Designing a minibinder against a PhoD-like phosphatase N-terminal domain-containing protein

The target is a bacterial PhoD-like phosphatase N-terminal domain-containing protein, and the sequence here may be just one domain of it. The site spans several strands and the loops around them.

Target sequence: MTMFDLKRRRLVQAEGAGFLLPGLAPAVIASVKDRPQLTDGVQSGDLMGDRAMVWSRCDRPARMVVEWDTRSMFTNPRRLVSQLADAGSDFTARVELSGLPVDQAIFYRVQFEDAQTGVSSEPWLGHLRSEPS

Starting minibinder, 87 residues: EIQVLAKEWIGDAWVIGVKFEDEFPIQVWTKDEEERKKLISWLKGKEVEVQPDSFAAKLSLEEIKEYIEKVAELFGYDGEIEIHPPQ

Predicted complex (target, then binder):
Amino acid sequence: MTMFDLKRRRLVQAEGAGFLLPGLAPAVIASVKDRPQLTDGVQSGDLMGDRAMVWSRCDRPARMVVEWDTRSMFTNPRRLVSQLADAGSDFTARVELSGLPVDQAIFYRVQFEDAQTGVSSEPWLGHLRSEPS
Amino acid sequence: EIQVLAKEWIGDAWVIGVKFEDEFPIQVWTKDEEERKKLISWLKGKEVEVQPDSFAAKLSLEEIKEYIEKVAELFGYDGEIEIHPPQ
């Protein structure tokens, strides 16, 4: 049984990428394991004037990237990058959004980038309402 | 309010379609420039906003489904992608 399984694996690999799907399906599966994971979702709040905080936690050393805009298509996003989230911060990161226009929806998207590989997590899409003037 | 209609990793691209008011923007994140250019080329005649690692476009609900299926075909993605009708 074990020898048969080894022959089958070698045969599949020897037939090349075409048999393993031209779209690099094995690499897609491996890239899922290589992606940072958000362990506690994303929280936003601590609204004060034109400022807000965005907080998250990662499963590995990474930097949190936050982009925000008043448009849902992120026509002109502002981009912020946290300090490295690592064991020293229990893998938490936060950024302060500032210059928020008053009393409107603020759209944001959050990703972690692996500190060694640069591989990105899934984006988290969120929103908050800025304070009235 | 934002309502997520579909989201999925397809290849190295993250694709999300949402409903916002009467619009149905689709947003795509991919760091590979050649893939991004290819994916944008399928949006001829649409309003597209391009950023270094992403782009967004205004589509119809039916066009979101068609676009996601084309992206899946490009990457050889055979997983299930659910598209939820707007509420």

On the target, the strands present Phe107, Arg109 and Leu125, while loops supply Arg35 and the stretches from Ser72 to Pro77 and Gly118 to Pro123. The binder meets them mainly with its own strands. All structures and changes in binding come from computer prediction, not lab measurement. Each trial alters the current lead, meaning the best design so far, and only swaps that beat it are kept.

Trial 1 changes Asp12 to Glu in a binder loop, where the aspartate just grazes target Arg35. Predicted affinity is lower. The model cannot place the variant reliably, so its new contacts are unknown. The charge is unchanged, which suggests the extra length suits this loop poorly.

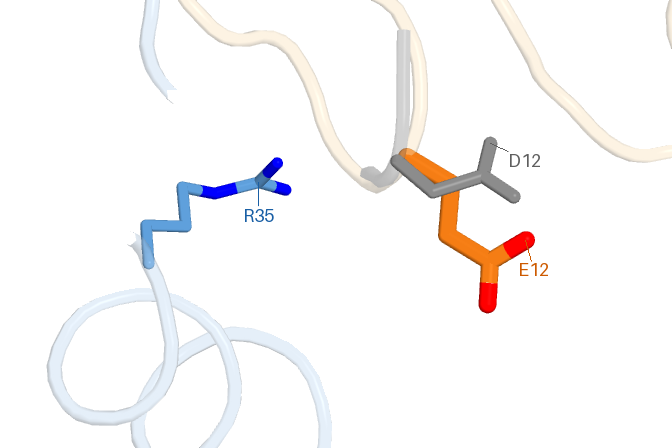
Asp12 to Glu near target Arg35, overlaid on the earlier complex, with the old side chain gray, the new one orange and the target blue. Dashes in these pictures mark polar contacts in a single prediction; the discussion ignores those that don't recur across predictions.

Trial 2 swaps Ala56 to Ile on the binder's fifth strand, where the alanine rests against target Met73. The variant comes out behind in the prediction, with no dependable binding position. A bulky branched side chain may not fit where a methyl group did.

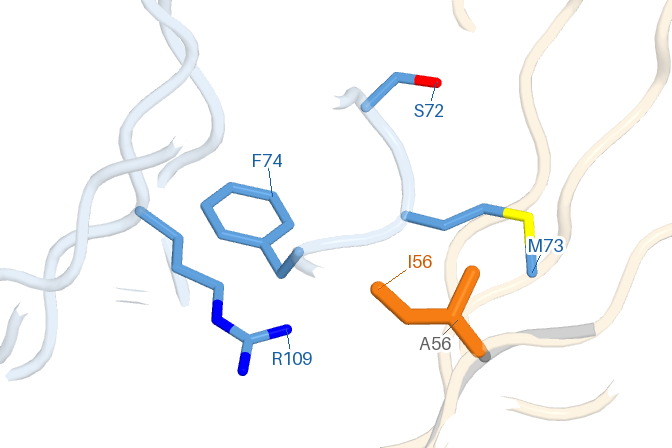
Ala56 to Ile, overlaid on the earlier complex beside target Ser72, Met73, Phe74 and Arg109.

Trial 3 combines Trp14 to Leu with Lys31 to Asn. The second-strand tryptophan lies against target Glu122 and Pro123, and the loop lysine hydrogen bonds to the backbone of target Gly118. The modelled interface deteriorates, and the binder's placement becomes uncertain. Losing either the broad ring or the lysine's reach could be responsible.

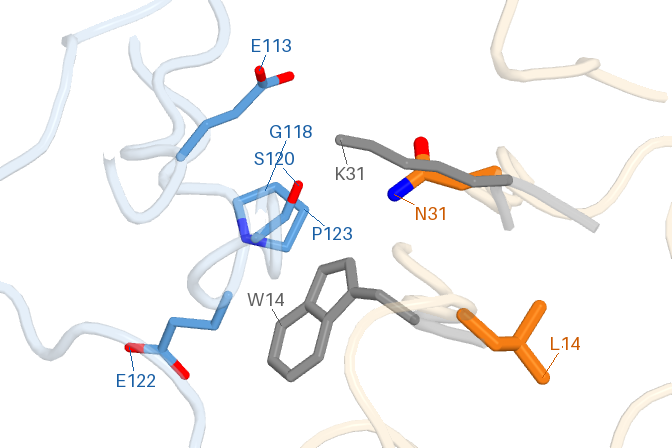
Trp14 to Leu and Lys31 to Asn, overlaid near target Gly118, Ser120, Glu122 and Pro123.

Trial 4 takes Glu49 to Leu on the binder's fourth strand, where the glutamate contacts target Met73 and Thr75. By the model, this design is less likely to bind. Leucine beside methionine sounds reasonable, but no trustworthy complex emerges to explain the loss.

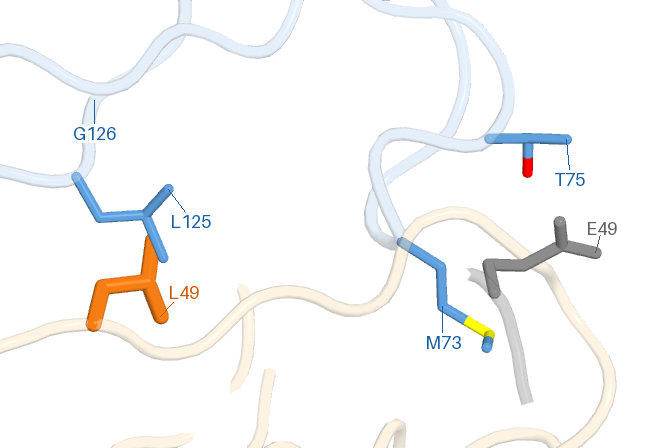
Glu49 to Leu, superimposed on the earlier complex with target Met73, Thr75, Leu125 and Gly126.

Trial 5 pairs Phe20 to Asn with Trp29 to Leu. The second-strand phenylalanine meets target Phe107, while the third-strand tryptophan covers target Arg109 and Pro123. Predicted affinity drops, and the model finds no convincing fit. Aromatic faces suit phenylalanine, arginine and proline partners, so removing either ring might account for it.

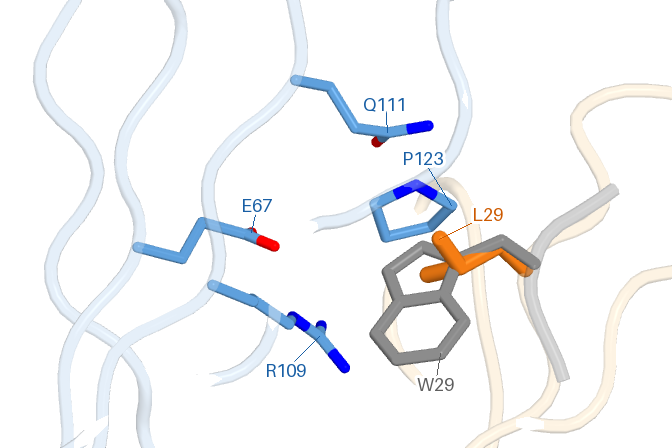
Trp29 to Leu, overlaid among target Glu67, Arg109, Gln111 and Pro123.

Trial 6 changes Ile2 to Val near the binder's N terminus, a loop position touching target Phe107. The prediction puts it behind the current lead and leaves its contacts unresolved. Valine is one carbon smaller and may fall short of the target's ring.

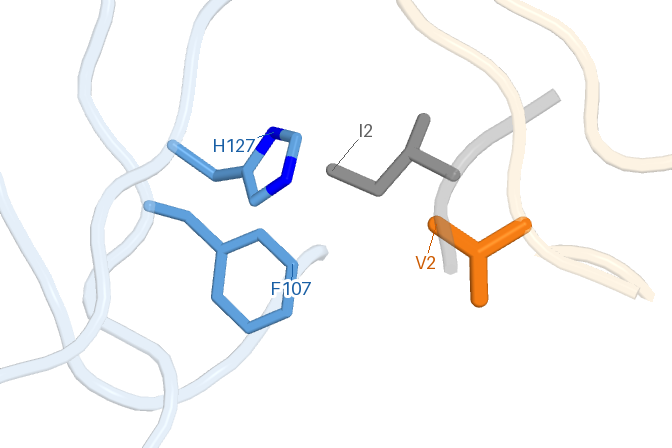
Ile2 to Val, superimposed beside target Phe107 and His127.

Trial 7 swaps Glu49 to Tyr, again replacing the glutamate next to target Met73 and Thr75. The modelled interface worsens, with no settled arrangement of the two chains. The ring could be too large here, though there are no reliable contacts to check that against.

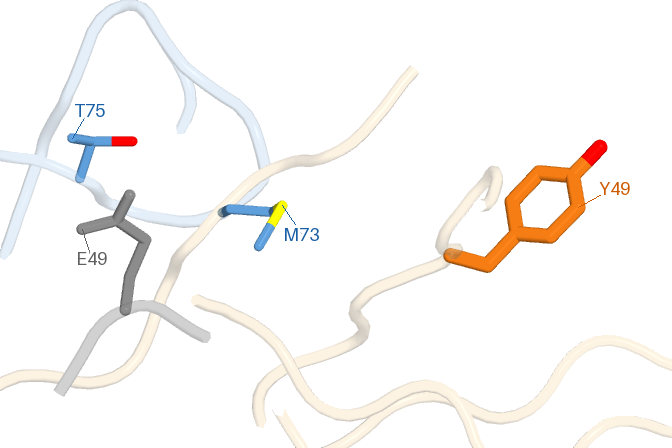
Glu49 to Tyr, overlaid on the earlier complex near target Met73 and Thr75.

Trial 8 makes a single swap, Phe20 to Leu, at the ring that meets target Phe107. Predicted affinity is lower, and the docking is uncertain. Since leucine is also hydrophobic, the size or flat shape of phenylalanine probably matters.

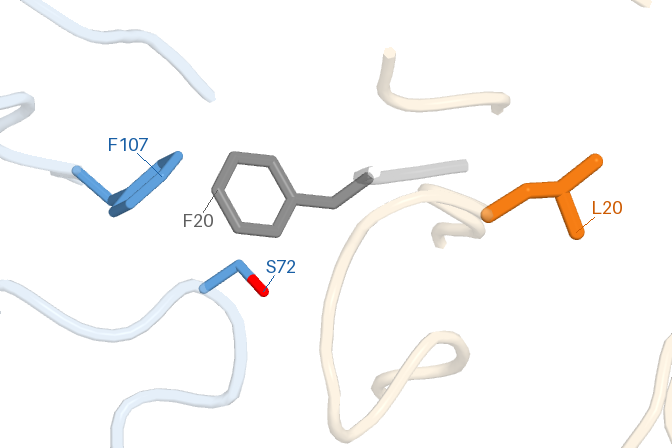
Phe20 to Leu, overlaid near target Ser72 and Phe107.

Trial 9 changes Glu49 to Asp, shortening the acidic side chain that lies against target Met73 and Thr75. The model rates binding as less likely and offers no clear placement. Keeping the negative charge is apparently not enough at this position.

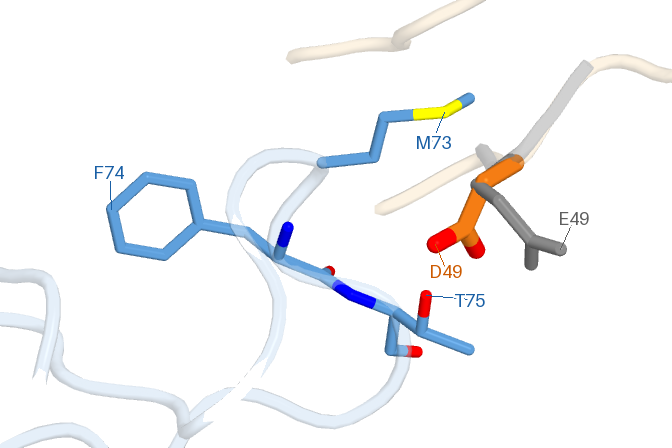
Glu49 to Asp, superimposed beside target Met73, Phe74 and Thr75.

Trial 10 joins Phe20 to Met with Lys31 to Glu, replacing the partners of target Phe107 and the target Gly118 backbone. The pair comes out behind in the prediction, without a credible bound structure. Methionine lacks the ring, and glutamate cannot donate a hydrogen bond as lysine does, but the two effects cannot be separated.

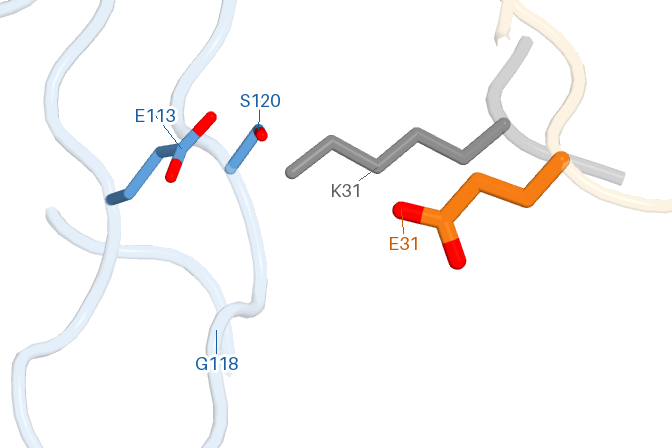
Lys31 to Glu, overlaid near target Glu113, Gly118 and Ser120.

Trial 11 takes Gln51 to Phe on the binder's fourth strand. The glutamine hydrogen bonds to the backbone of target Thr75 and leans on target Pro77. The modelled interface deteriorates. New contacts cannot be read with confidence, but a phenyl ring has no way to make that bond, which is a plausible cause.

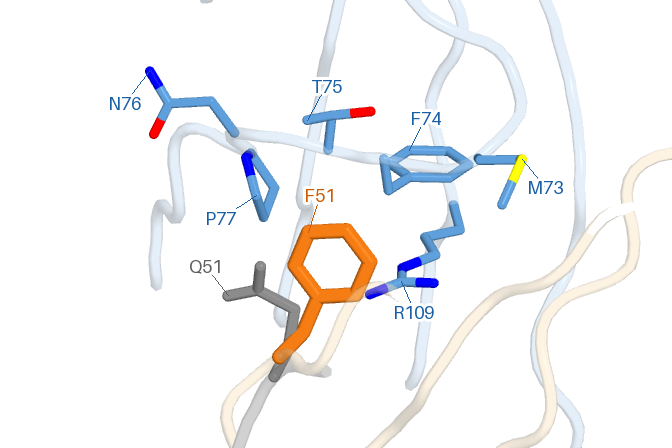
Gln51 to Phe, overlaid along the target loop from Met73 to Pro77.

Trial 12 swaps Gln27 to Ile on the binder's third strand. This glutamine touches target Phe74 and hydrogen bonds to the target's Arg109 and Ser72 backbone. Predicted affinity falls, and the binder's position is doubtful. Isoleucine may give up the polar contacts without reaching far enough to replace them with packing.

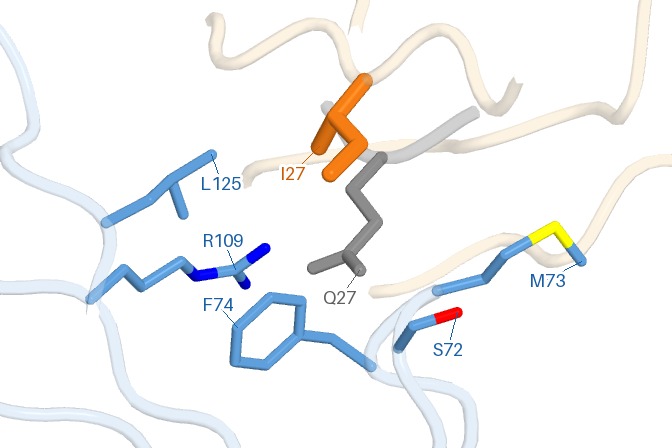
Gln27 to Ile among target Ser72, Met73, Phe74, Arg109 and Leu125.

Trial 13, still on the starting design, changes Pro25 to Ile in the third strand, where proline only brushes target Ser72 and Met73. The modelled interface improves greatly, and this becomes the current lead. Ile25 now sits snugly against both residues, the binder shifts, and its Gln51 gains a hydrogen bond to the backbone of target Phe74. Isoleucine probably helps by offering more hydrophobic surface, and perhaps by suiting a strand better than proline, which lacks a backbone NH.

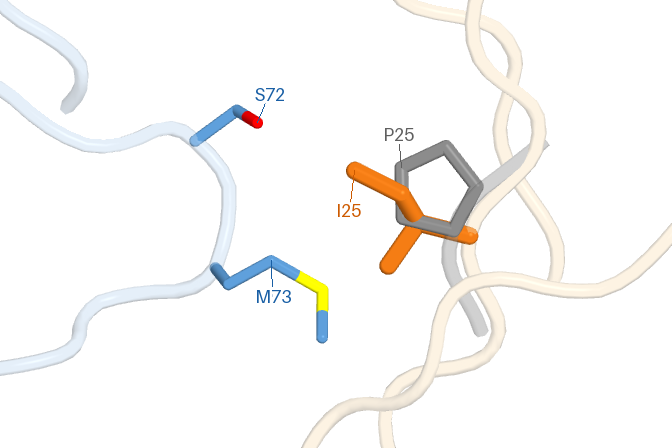
Pro25 to Ile beside target Ser72 and Met73, with the old binder overlaid on the new complex.

Trial 14 takes Gln27 to Phe. In the current lead, the glutamine's remaining contact is its hydrogen bond to target Arg109. Predicted affinity is much higher, so Phe27 is carried forward with Ile25. The ring nestles against target Phe74 and Leu125, and as the binder moves, its Trp29 picks up target Leu125 while its Ile2 loses that contact. Phenylalanine likely bridges hydrophobic residues that isoleucine could not, although the isoleucine was tried before Ile25 was present, so the comparison is imperfect.

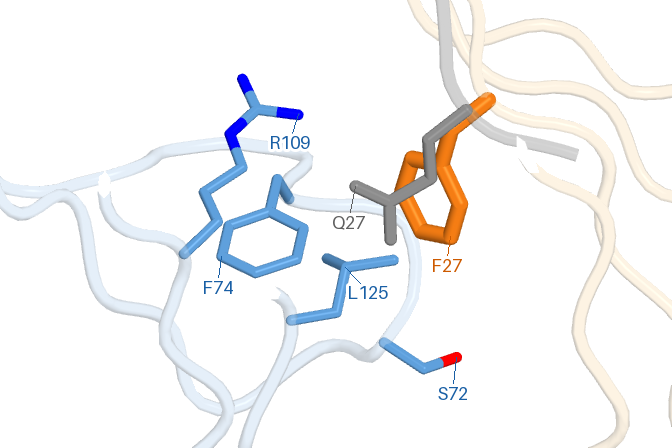
Gln27 to Phe among target Ser72, Phe74, Arg109 and Leu125.

Trial 15 swaps Gln51 to Tyr. The glutamine now bonds to the backbone at both target Phe74 and Thr75, and still touches target Pro77. The variant is far less likely to bind, by the model, and cannot be placed with any certainty. As with phenylalanine here, a bulky ring seems a poor substitute for an amide that fits the loop's backbone, even when the ring carries a hydroxyl.

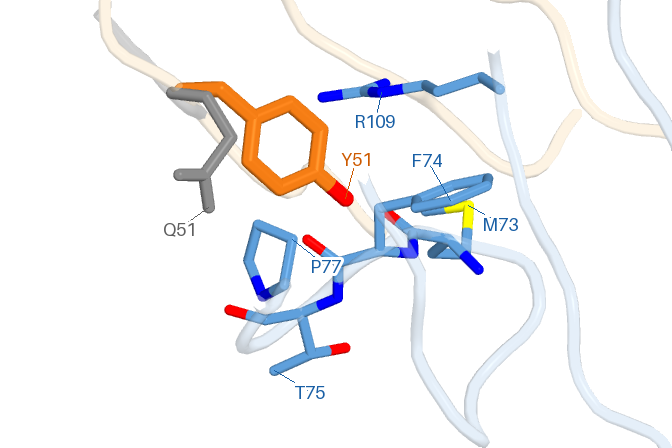
Gln51 to Tyr, overlaid on the earlier complex near target Phe74, Thr75 and Pro77.

Trial 16 changes Glu82 to Ser in a binder loop that makes only glancing contact with target Asp5. Predicted affinity is essentially unchanged, and the swap is not kept. The binder shifts, and serine finds no consistent partner, suggesting that this peripheral position contributes little.

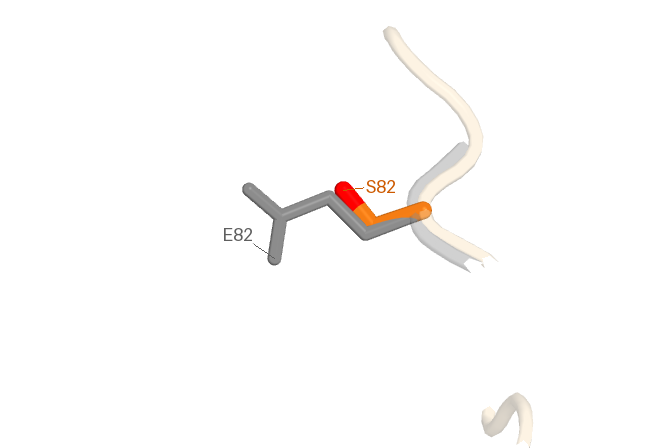
Glu82 to Ser, with the old binder overlaid on the new complex and no target residue near enough to draw.

Trial 17 combines Ile16 to Met with Glu49 to Val. In the current lead, the second-strand isoleucine touches target Pro123, and the glutamate meets target Met73 and Thr75. The pair comes out ahead in the prediction, and both are kept. Met16 lies against target Leu125, and Val49 against target Met73. The binder shifts so that its Ile2 regains target Leu125 and its Trp9 meets target Ser121 and Glu122. Meanwhile binder Trp29 leaves target Leu125, and binder Lys7 loses a salt bridge to target Glu122 and a hydrogen bond to the target's Pro123 backbone. Methionine's flexibility or valine's preference for strands could explain the gain. Neither was tried alone, and the other swaps at position 49 all lost on the starting design, so valine may be helpful or merely tolerated.

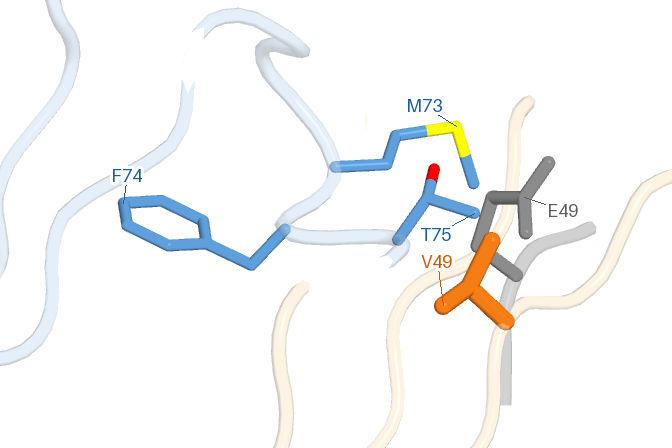
Glu49 to Val beside target Met73, Phe74 and Thr75.

The best design overall carries Ile16 to Met, Pro25 to Ile, Gln27 to Phe and Glu49 to Val. Its predicted affinity is far higher than the starting design's, and its interface is modelled with confidence.

Final sequence: EIQVLAKEWIGDAWVMGVKFEDEFIIFVWTKDEEERKKLISWLKGKEVVVQPDSFAAKLSLEEIKEYIEKVAELFGYDGEIEIHPPQ

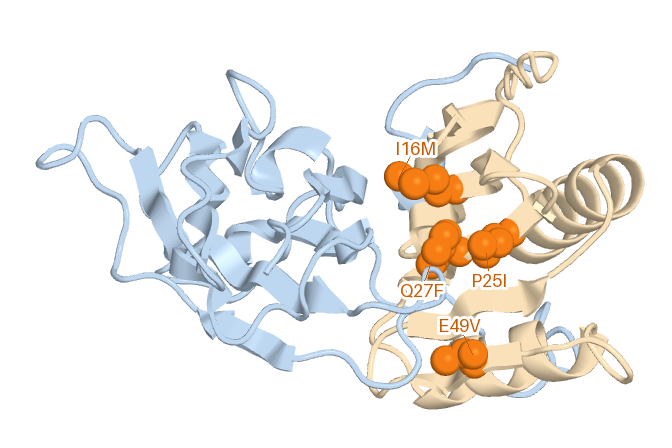
The whole final complex, with the target pale blue, the binder pale orange and the changed side chains as orange spheres.

For this target, the predictions favor a sheet that lays hydrophobic side chains across the target's Met73, Phe74, Phe107 and Leu125. On the binder, the clearest preferences are a strand-friendly isoleucine at 25 and a phenylalanine at 27. They also favor keeping the ring of Phe20 and the full length of Ile2 against target Phe107, and a small Ala56 against target Met73. Met16 and Val49 are supported only as a pair. Binder Trp14 and Trp29 around target Pro123, and binder Lys31 by target Gly118, look worth keeping, though they were changed only in double swaps.

The predictions also favor particular polar residues on the binder: Gln51, whose amide bonds to the target's loop backbone, and the short Asp12, which in the final model forms a salt bridge with target Arg35 and bonds to the backbone of target Ile29 and Ala30. They argue against aromatic rings at 51, extra bulk at 56 and stripping out existing interface rings. Added hydrophobicity alone does not raise predicted affinity, as isoleucine at 27 and leucine at 49 show, so each side chain needs a shape and reach that suit the patch it faces.